# Side-chain substitutions in a minibinder against Symbiodinium BPM6

The binder covers a largely helical surface of BPM6, a protein from Symbiodinium, where aromatic and aliphatic side chains are bordered by loops and charged residues. All structures are predicted, and every effect comes from comparing computed interfaces, not from measurement.

Target sequence, possibly a single domain: MQEAKSKVIMIEDCGAATFKAFLKFLYTDELPAFDDLAAEPPSPALKQDGSRHTSQMEALWAVSHKYQVERLQRWCEAQLCKQLSAEQVCSILRQAHVFEATQLEKACLSYIKDNAAEVLKLQAYADLISKWPEVALKIHLFSTGVSDGEAAAIVQARKVRRLEDGTEKTS

Starting binder, 76 residues: NKEEKYFRLMLKIIKLAIILFREDGLIASAYIRPNPKGDALIVKVRFNSGEEVYEEIPYKLLMERGKRIVEELEKQ

The predicted pose of the binder on its target:
């Protein structure tokens, strides 16, 4: 049961296109056409807090995760891997960490490594590393070439210590 | 009959999807009714943003999908 993780998932920018795609999947069992979701232009305006609006693909990903529509969730993660940008990679990496979307997480880490000059200048990057120390650690380990297995073990060891100190449990 | 049961299953699934989006504060209103010809279900949803979704879903498609779902559950 993922009640605690569901409570932290915000679907603020989920719009009509996302609902239409979700609904169509439910009654057809057919994955969406990429162009239908990608054709929705992203909002050019930033939110009041300086963050960007989520794309309709990100919104569909969050909805599918929240409501456990696994086949659709995996499709969204695959599409997001193919379309990373400097503007969205930090938020997607944070969410991939929370959702334990390992393939998408690795794609985000690789993107940041390969595009560091652009990504590290962004406010979203500064916010990510300050608010999410486990993710910051993953970025550093991946960028320095630590193997995926060793990096995961290091991050997990830090996570277990933090949970024990805070008397929190993950289920 | 079996076709009516498959249709009712899909109607419950569609209503559940609407309820879930309403619980997240996204949907302001929705209605579901037969189309004038009586061969499809109209689903119209108005979002709090002012956006609307309009879907006309053939009954044949709903019954086919409902049948597949029931068959998958029976294999478990």
């Amino acid at each position: 049961m993922q009640e605690a993780k569901s409570k932290v998932i915000m679907i603020e920018d989920c719009g009509a296109a996302t609902f239409k795609a979700f609904l169509k999947f439910l009654y057809t069992d057919e994955l969406p056409a990429f162009d239908d979701l990608a054709a929705e232009p992203p909002s050019p305006a930033l939110k009041q807090d300086g963050s960007r609006h989520t794309s309709q693909m990100e919104a569909l990903w969050a909805v599918s995760h929240k409501y456990q529509v696994e086949r659709l969730q995996r499709w969204c993660e695959a599409q997001l891997c193919k379309q990373l940008s400097a503007e969205q990679v930090c938020s997607i990496l944070r969410q991939a960490h929370v959702f334990e979307a390992t393939q998408l997480e690795k794609a985000c880490l690789s993107y940041i490594k390969d595009n560091a000059a652009e990504v590290l200048k962004l406010q979203a990057y500064a916010d990510l590393i300050s608010k999410w120390p486990e993710v910051a650690l993953k970025i550093h380990l991946f960028s320095t070439g630590v193997s995926d297995g060793e990096a995961a073990a290091i991050v997990q060891a830090r996570k277990v210590r933090r949970l024990e100190d805070g008397t929190e449990k993950t289920s | 009959n079996k076709e009516e049961k498959y249709f009712r299953l899909m109607l419950k699934i569609i209503k559940l999807a609407i309820i879930l989006f309403r619980e997240d504060g996204l949907i302001a209103s929705a209605y579901i009714r037969p189309n004038p010809k009586g061969d499809a279900l109209i689903v119209k949803v108005r979002f709090n943003s002012g956006e609307e979704v309009y879907e006309e879903i053939p009954y044949k498609l709903l019954m086919e999908r409902g049948k597949r779902i029931v068959e998958e559950l029976e294999k478990q």

Each trial modifies the best design so far, called the template, and is compared with it. Residues belong to the binder unless marked as the target's.

## Trial 1: L26Y, G66A

Leu26, in a loop, lies against target Cys14, while Gly66 in helix 2 has no steady partner. Predicted affinity rises, and the variant becomes the template. Tyr26 keeps that contact, reaches target Met10 and Ile11, and hydrogen-bonds to the latter's backbone. The larger ring probably covers more surface, although Ala66, still without contacts, could help by stabilizing its helix.

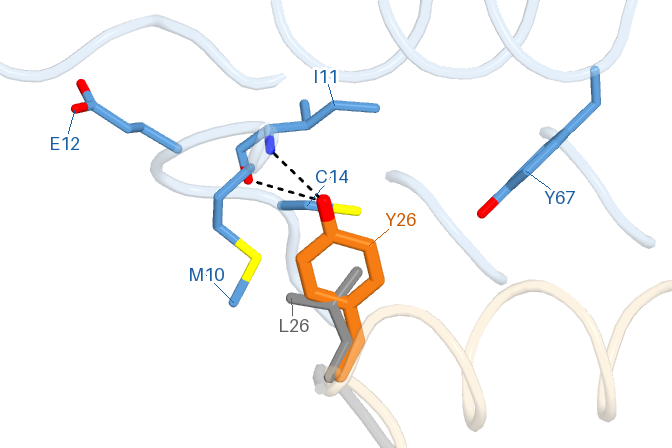
L26Y near target Met10, Ile11, Glu12, Cys14 and Tyr67, with the old side chain gray, the new one orange and the target blue. In every panel, a dashed line is a polar contact in that particular model; the discussion ignores those that don't recur across predictions.

## Trial 2: F21Y, I57Y

Phe21 in helix 1 sits among target Cys14, Phe19, Phe22, Val63 and Tyr67; Ile57 in strand 3 meets target Tyr27. The variant is expected to be a much weaker binder, and no reliable pose emerges. A hydroxyl may suit the nonpolar pocket around position 21 poorly, but added bulk at 57 could also matter.

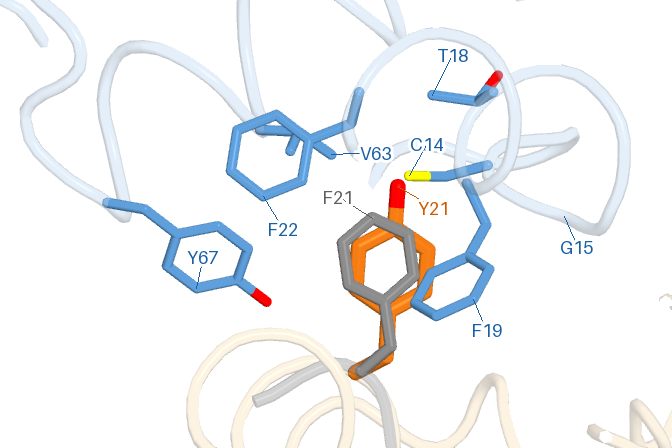
F21Y among target Cys14, Gly15, Thr18, Phe19, Phe22, Val63 and Tyr67.

## Trial 3: E23R, P36K, F47M, M63S

Phe47 in strand 2 covers target Gly15, Ala16 and Phe19. Glu23 in helix 1 and loop residues Pro36 and Met63 lack steady contacts. Predicted affinity rises, and all four substitutions are carried forward.

Ser63 forms a backbone-to-backbone hydrogen bond with target Tyr27 and rests on target Thr28. Met47 additionally reaches target Cys14, Arg23 grazes target Tyr67, and Lys36 remains free. Tyr26, Glu55 and Arg65 each lose a hydrogen bond. A small residue may let the loop at 63 approach more closely, though its effect is not isolated.

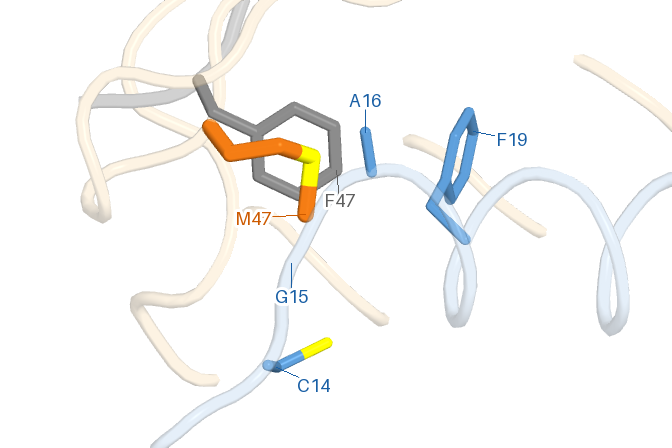
F47M beside target Cys14, Gly15, Ala16 and Phe19.

## Trial 4: L20F, F21L, E51N, E55Y

Leu20 leans on target Tyr67 and hydrogen-bonds to it through the backbone, next to Phe21 in its pocket. In strand 3, Glu51 contacts target Gly15 and bonds to the backbone of target Ala16, while Glu55 forms a salt bridge with target Lys20. Predicted affinity falls sharply, leaving the pose uncertain. Leucine may underfill the pocket, and tyrosine cannot replace the charge at 55.

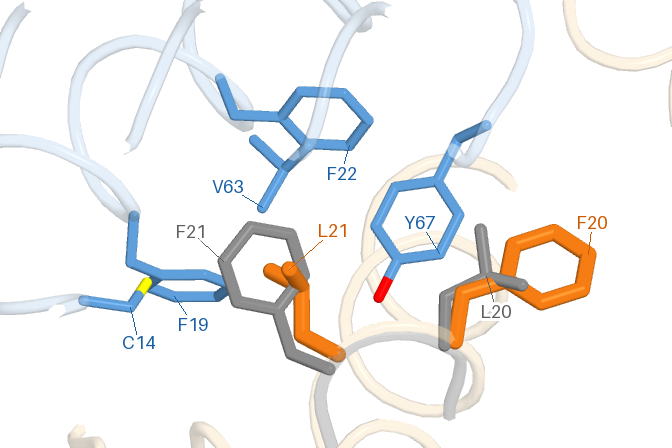
F21L and L20F laid onto the template's pose, with target Cys14, Phe19, Phe22, Val63 and Tyr67.

## Trial 5: I13L, L20I, D24K, R65K

In helix 1, Ile13 touches target Leu26 and Tyr27, and Leu20 and Asp24 both engage target Tyr67. Asp24 also forms a salt bridge with target Lys66, as Arg65 does with target Asp29. A much weaker binder is expected, with no dependable placement. Charge reversal at 24 is a plausible cause, since it would put lysine beside lysine.

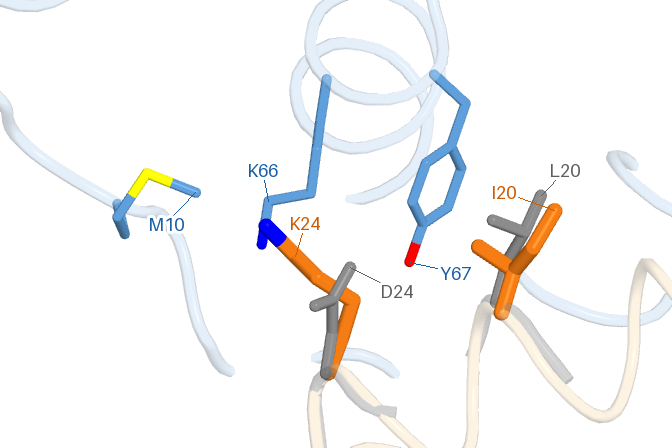
D24K and L20I laid onto the template's pose, with target Met10, Lys66 and Tyr67.

## Trial 6: L20V, F21T, I57N, L61M

Leu20 contacts target Tyr67, Phe21 occupies the pocket, and Ile57 and loop residue Leu61 lie against target Tyr27. Predicted affinity drops steeply, and the binder cannot be placed with confidence. Smaller or more polar residues at 20, 21 and 57 probably strip nonpolar packing from both patches.

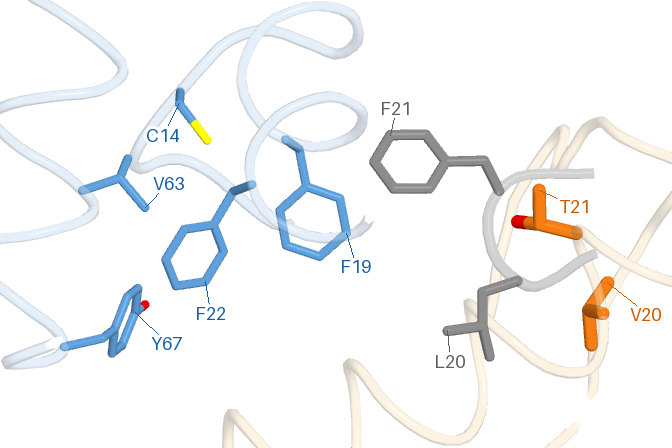
F21T and L20V with target Cys14, Phe19, Phe22, Val63 and Tyr67.

## Trial 7: Y26R, I57V, L61K, L62F

Tyr26 now contacts target Cys14 and Val63 and hydrogen-bonds to target Lys66. Ile57 and Leu61 touch target Tyr27, which Leu62 only brushes. This variant is expected to be a weaker binder.

Arg26 bonds to target Tyr67 and the backbone of target Glu12 but leaves target Val63. Val57, Lys61 and Phe62 all meet target Tyr27, while Ala17 and Ile18 lose target Phe22 and Phe19, respectively. The new polar contacts may not repay the lost packing.

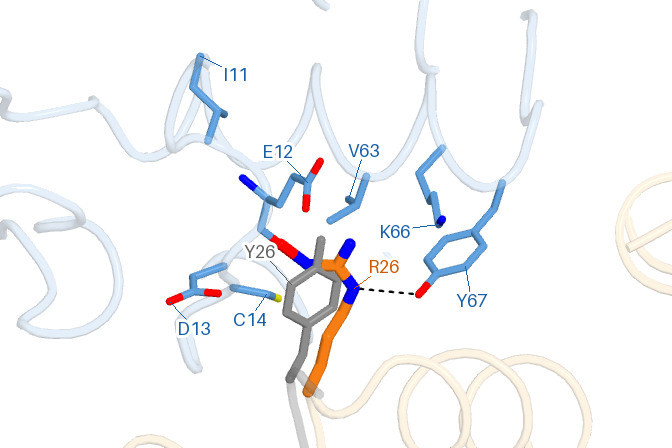
Y26R with target Ile11, Glu12, Asp13, Cys14, Val63, Lys66 and Tyr67.

## Trial 8: I14L, L20A, F21Y, Y26W

Ile14 in helix 1 rests on target Leu23, and Leu20 on target Tyr67. Phe21 and Tyr26 share target Cys14 and Val63. There is a large fall in predicted affinity and no trustworthy pose. Enlarging both rings may crowd their shared site, while alanine offers little packing at 20.

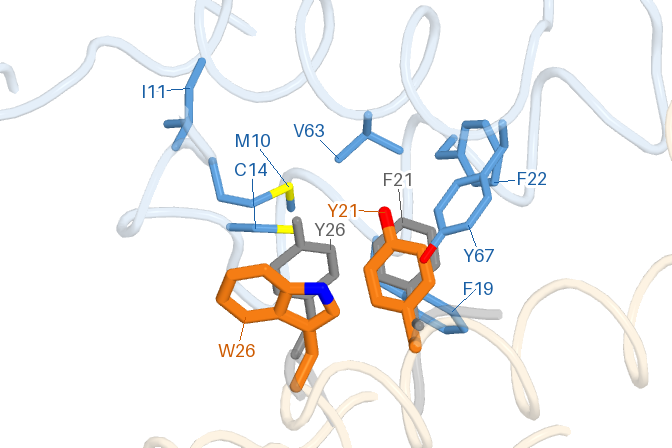
F21Y and Y26W with target Met10, Ile11, Cys14, Phe19, Phe22, Val63 and Tyr67.

## Trial 9: F21Y, E55Y

Phe21 fills the pocket beside target Phe19 and Phe22, and Glu55 pairs with target Lys20. The pair of substitutions is expected to give a far weaker binder. Tyr21 keeps the same neighbours, and Tyr55 touches target Lys20 and Leu23, bonding to the former's backbone. However, the salt bridge is gone, the pose shifts and Val53 leaves target Phe19. Either a buried hydroxyl or the lost charge could be responsible.

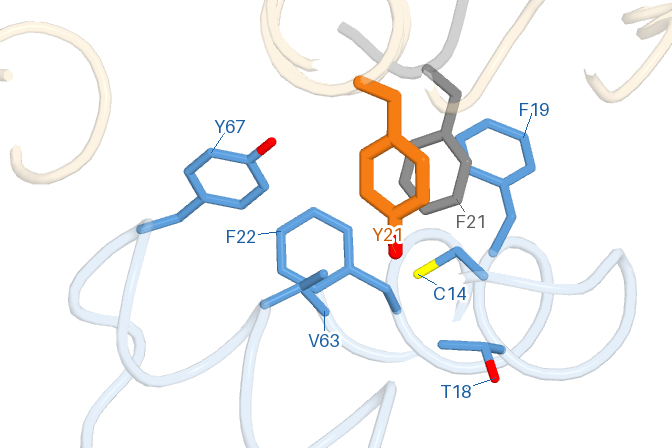
F21Y with target Cys14, Thr18, Phe19, Phe22, Val63 and Tyr67.

## Trial 10: L20M, R23K, M47W, S63Y

Leu20 engages target Tyr67, which Arg23 grazes. Met47 spans target Cys14, Gly15, Ala16 and Phe19, and Ser63 holds target Tyr27 and Thr28. Predicted affinity falls greatly.

Met20 preserves the contacts of leucine and Trp47 bonds to the backbone of target Cys14, but Lys23 and Tyr63 have no steady partners. The binder shifts, and Phe21 and Asp24 lose packing against target Tyr67. Bulk at 47 or 63 may displace it.

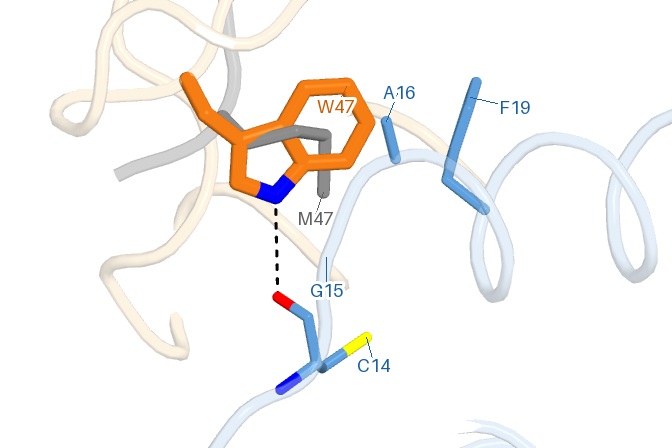
M47W beside target Cys14, Gly15, Ala16 and Phe19.

## Trial 11: Y26H, I27F, E51Q, E55F

Tyr26 contacts target Cys14, Val63 and Lys66, and its loop neighbour Ile27 touches target Phe19. Glu51 and Glu55 engage target Ala16 and Lys20, respectively. The expected result is a much weaker binder, whose pose is unresolved. Crowding at target Phe19 and removal of the salt bridge at 55 are both possible causes.

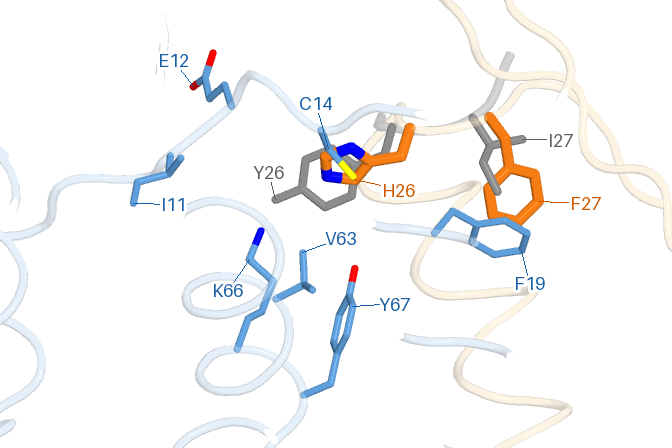
Y26H and I27F laid onto the template's pose, with target Ile11, Glu12, Cys14, Phe19, Val63, Lys66 and Tyr67.

## Trial 12: M10F, L20Y, E51P, V53I

Met10 and Leu20 in helix 1 touch target Tyr27 and Tyr67, respectively. Glu51 bonds to target Ala16, and Val53 covers target Ala16, Phe19 and Lys20. Predicted affinity declines sharply. Most contacts survive, although Pro51 loses the hydrogen bond and target Gly15, and Asp24 packs less against target Tyr67. These changes hardly explain so large a fall; proline may distort strand 3.

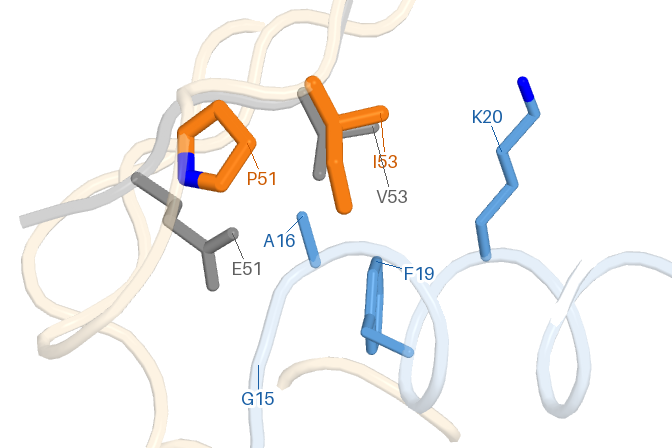
V53I and E51P with target Gly15, Ala16, Phe19 and Lys20.

## Trial 13: Y26L, K36P, M47F, S63M

These substitutions restore starting residues. Tyr26 and Met47 both touch target Cys14, Ser63 holds target Tyr27 and Thr28, and Lys36 is free. A weaker binder is expected. Leu26 meets only target Ile11, Phe21 and Phe47 no longer reach target Cys14, and Met63 loses hold. This supports the earlier substitutions as a group without separating them.

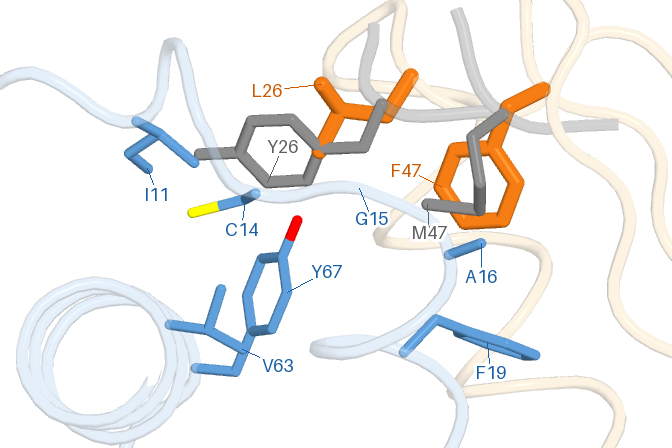
M47F and Y26L with target Ile11, Cys14, Gly15, Ala16, Phe19, Val63 and Tyr67.

## Trial 14: M47Y, E51G, E52R, S63R

Met47 and Glu51 cover target Gly15 and Ala16, with Glu52 barely reaching the latter; Ser63 bonds to target Tyr27. Predicted affinity falls by a wide margin. Tyr47 misses target Cys14, Gly51 and Arg52 only skim target Ala16, and Leu20 loses its hydrogen bond. Arg63 disengages, as methionine and tyrosine do, suggesting that this loop needs a small residue. Glycine may also loosen strand 3.

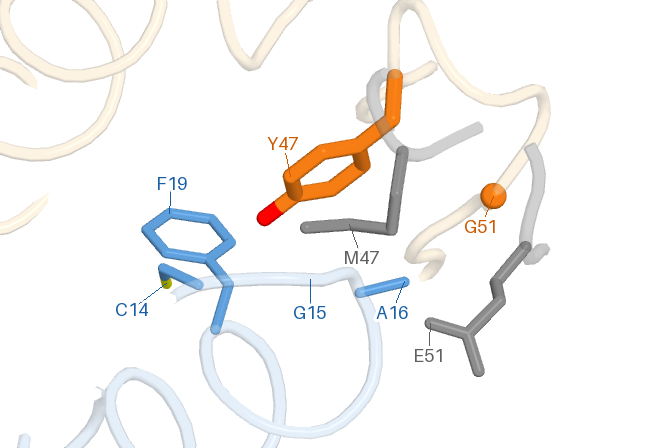
M47Y and E51G with target Cys14, Gly15, Ala16 and Phe19.

## Trial 15: M10L, I14V, S49N, E51I

Met10 touches target Tyr27, and Ile14 target Leu23. Loop residue Ser49 skims target Cys14 and Gly15, while Glu51 bonds to target Ala16. The variant is expected to be a stronger binder and becomes the template.

Leu10 and Val14 keep their partners, Asn49 brushes target Gly15 and Glu40, and Ile51 rests on target Ala16 without the hydrogen bond. Met47 loses target Cys14, but Ile69 and Leu73 in helix 2 gain target Leu26, and Gln76 bonds to the backbone of target Tyr67. Smaller side chains in helix 1 may let helix 2 approach, and isoleucine suits a strand; neither effect is isolated.

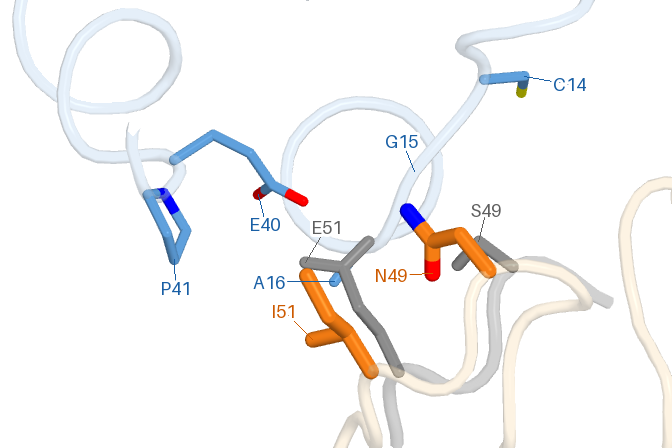
E51I and S49N with target Cys14, Gly15, Ala16, Glu40 and Pro41.

## The resulting design

The best design combines the substitutions of trials 1, 3 and 15. Its interface is confidently modelled, and its predicted affinity is far above that of the starting binder.

Final sequence: NKEEKYFRLLLKIVKLAIILFRRDGYIASAYIRPNKKGDALIVKVRMNNGIEVYEEIPYKLLSERAKRIVEELEKQ

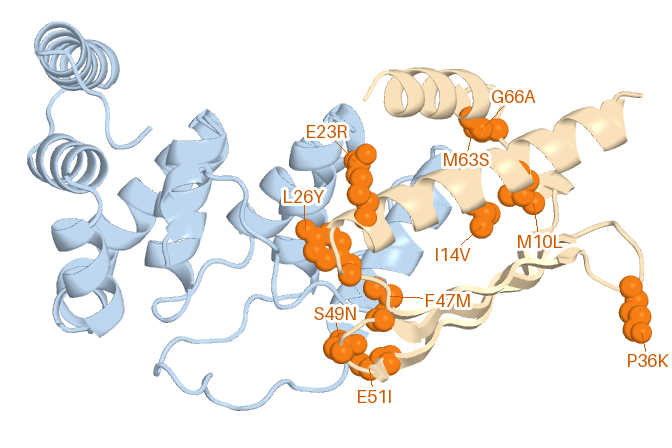
The final complex, with the target pale blue, the binder pale orange and side chains that differ from the start as orange spheres.

## What the target asks of a binder

The predictions favor a nonpolar core, with Phe21 in the pocket beside target Phe19 and Phe22 and Leu20 against target Tyr67. Aliphatic residues at 10, 13, 14, 57, 61, 69 and 73 cover target Leu23, Leu26 and Tyr27, while Ile18, Ile27, Val45 and Val53 surround target Phe19. Around this core they favor tyrosine at 26, flexible methionine at 47, strand-forming isoleucine at 51 and small serine at 63. Asp24, Glu55 and Arg65 complement target Lys66, Lys20 and Asp29, respectively.

The predictions disfavor replacing Leu20 or Phe21, removing the negative charge at 24 or 55, placing bulky residues at 63, and putting proline or glycine at 51. Because every trial combines substitutions, these preferences remain inferences from groups of changes.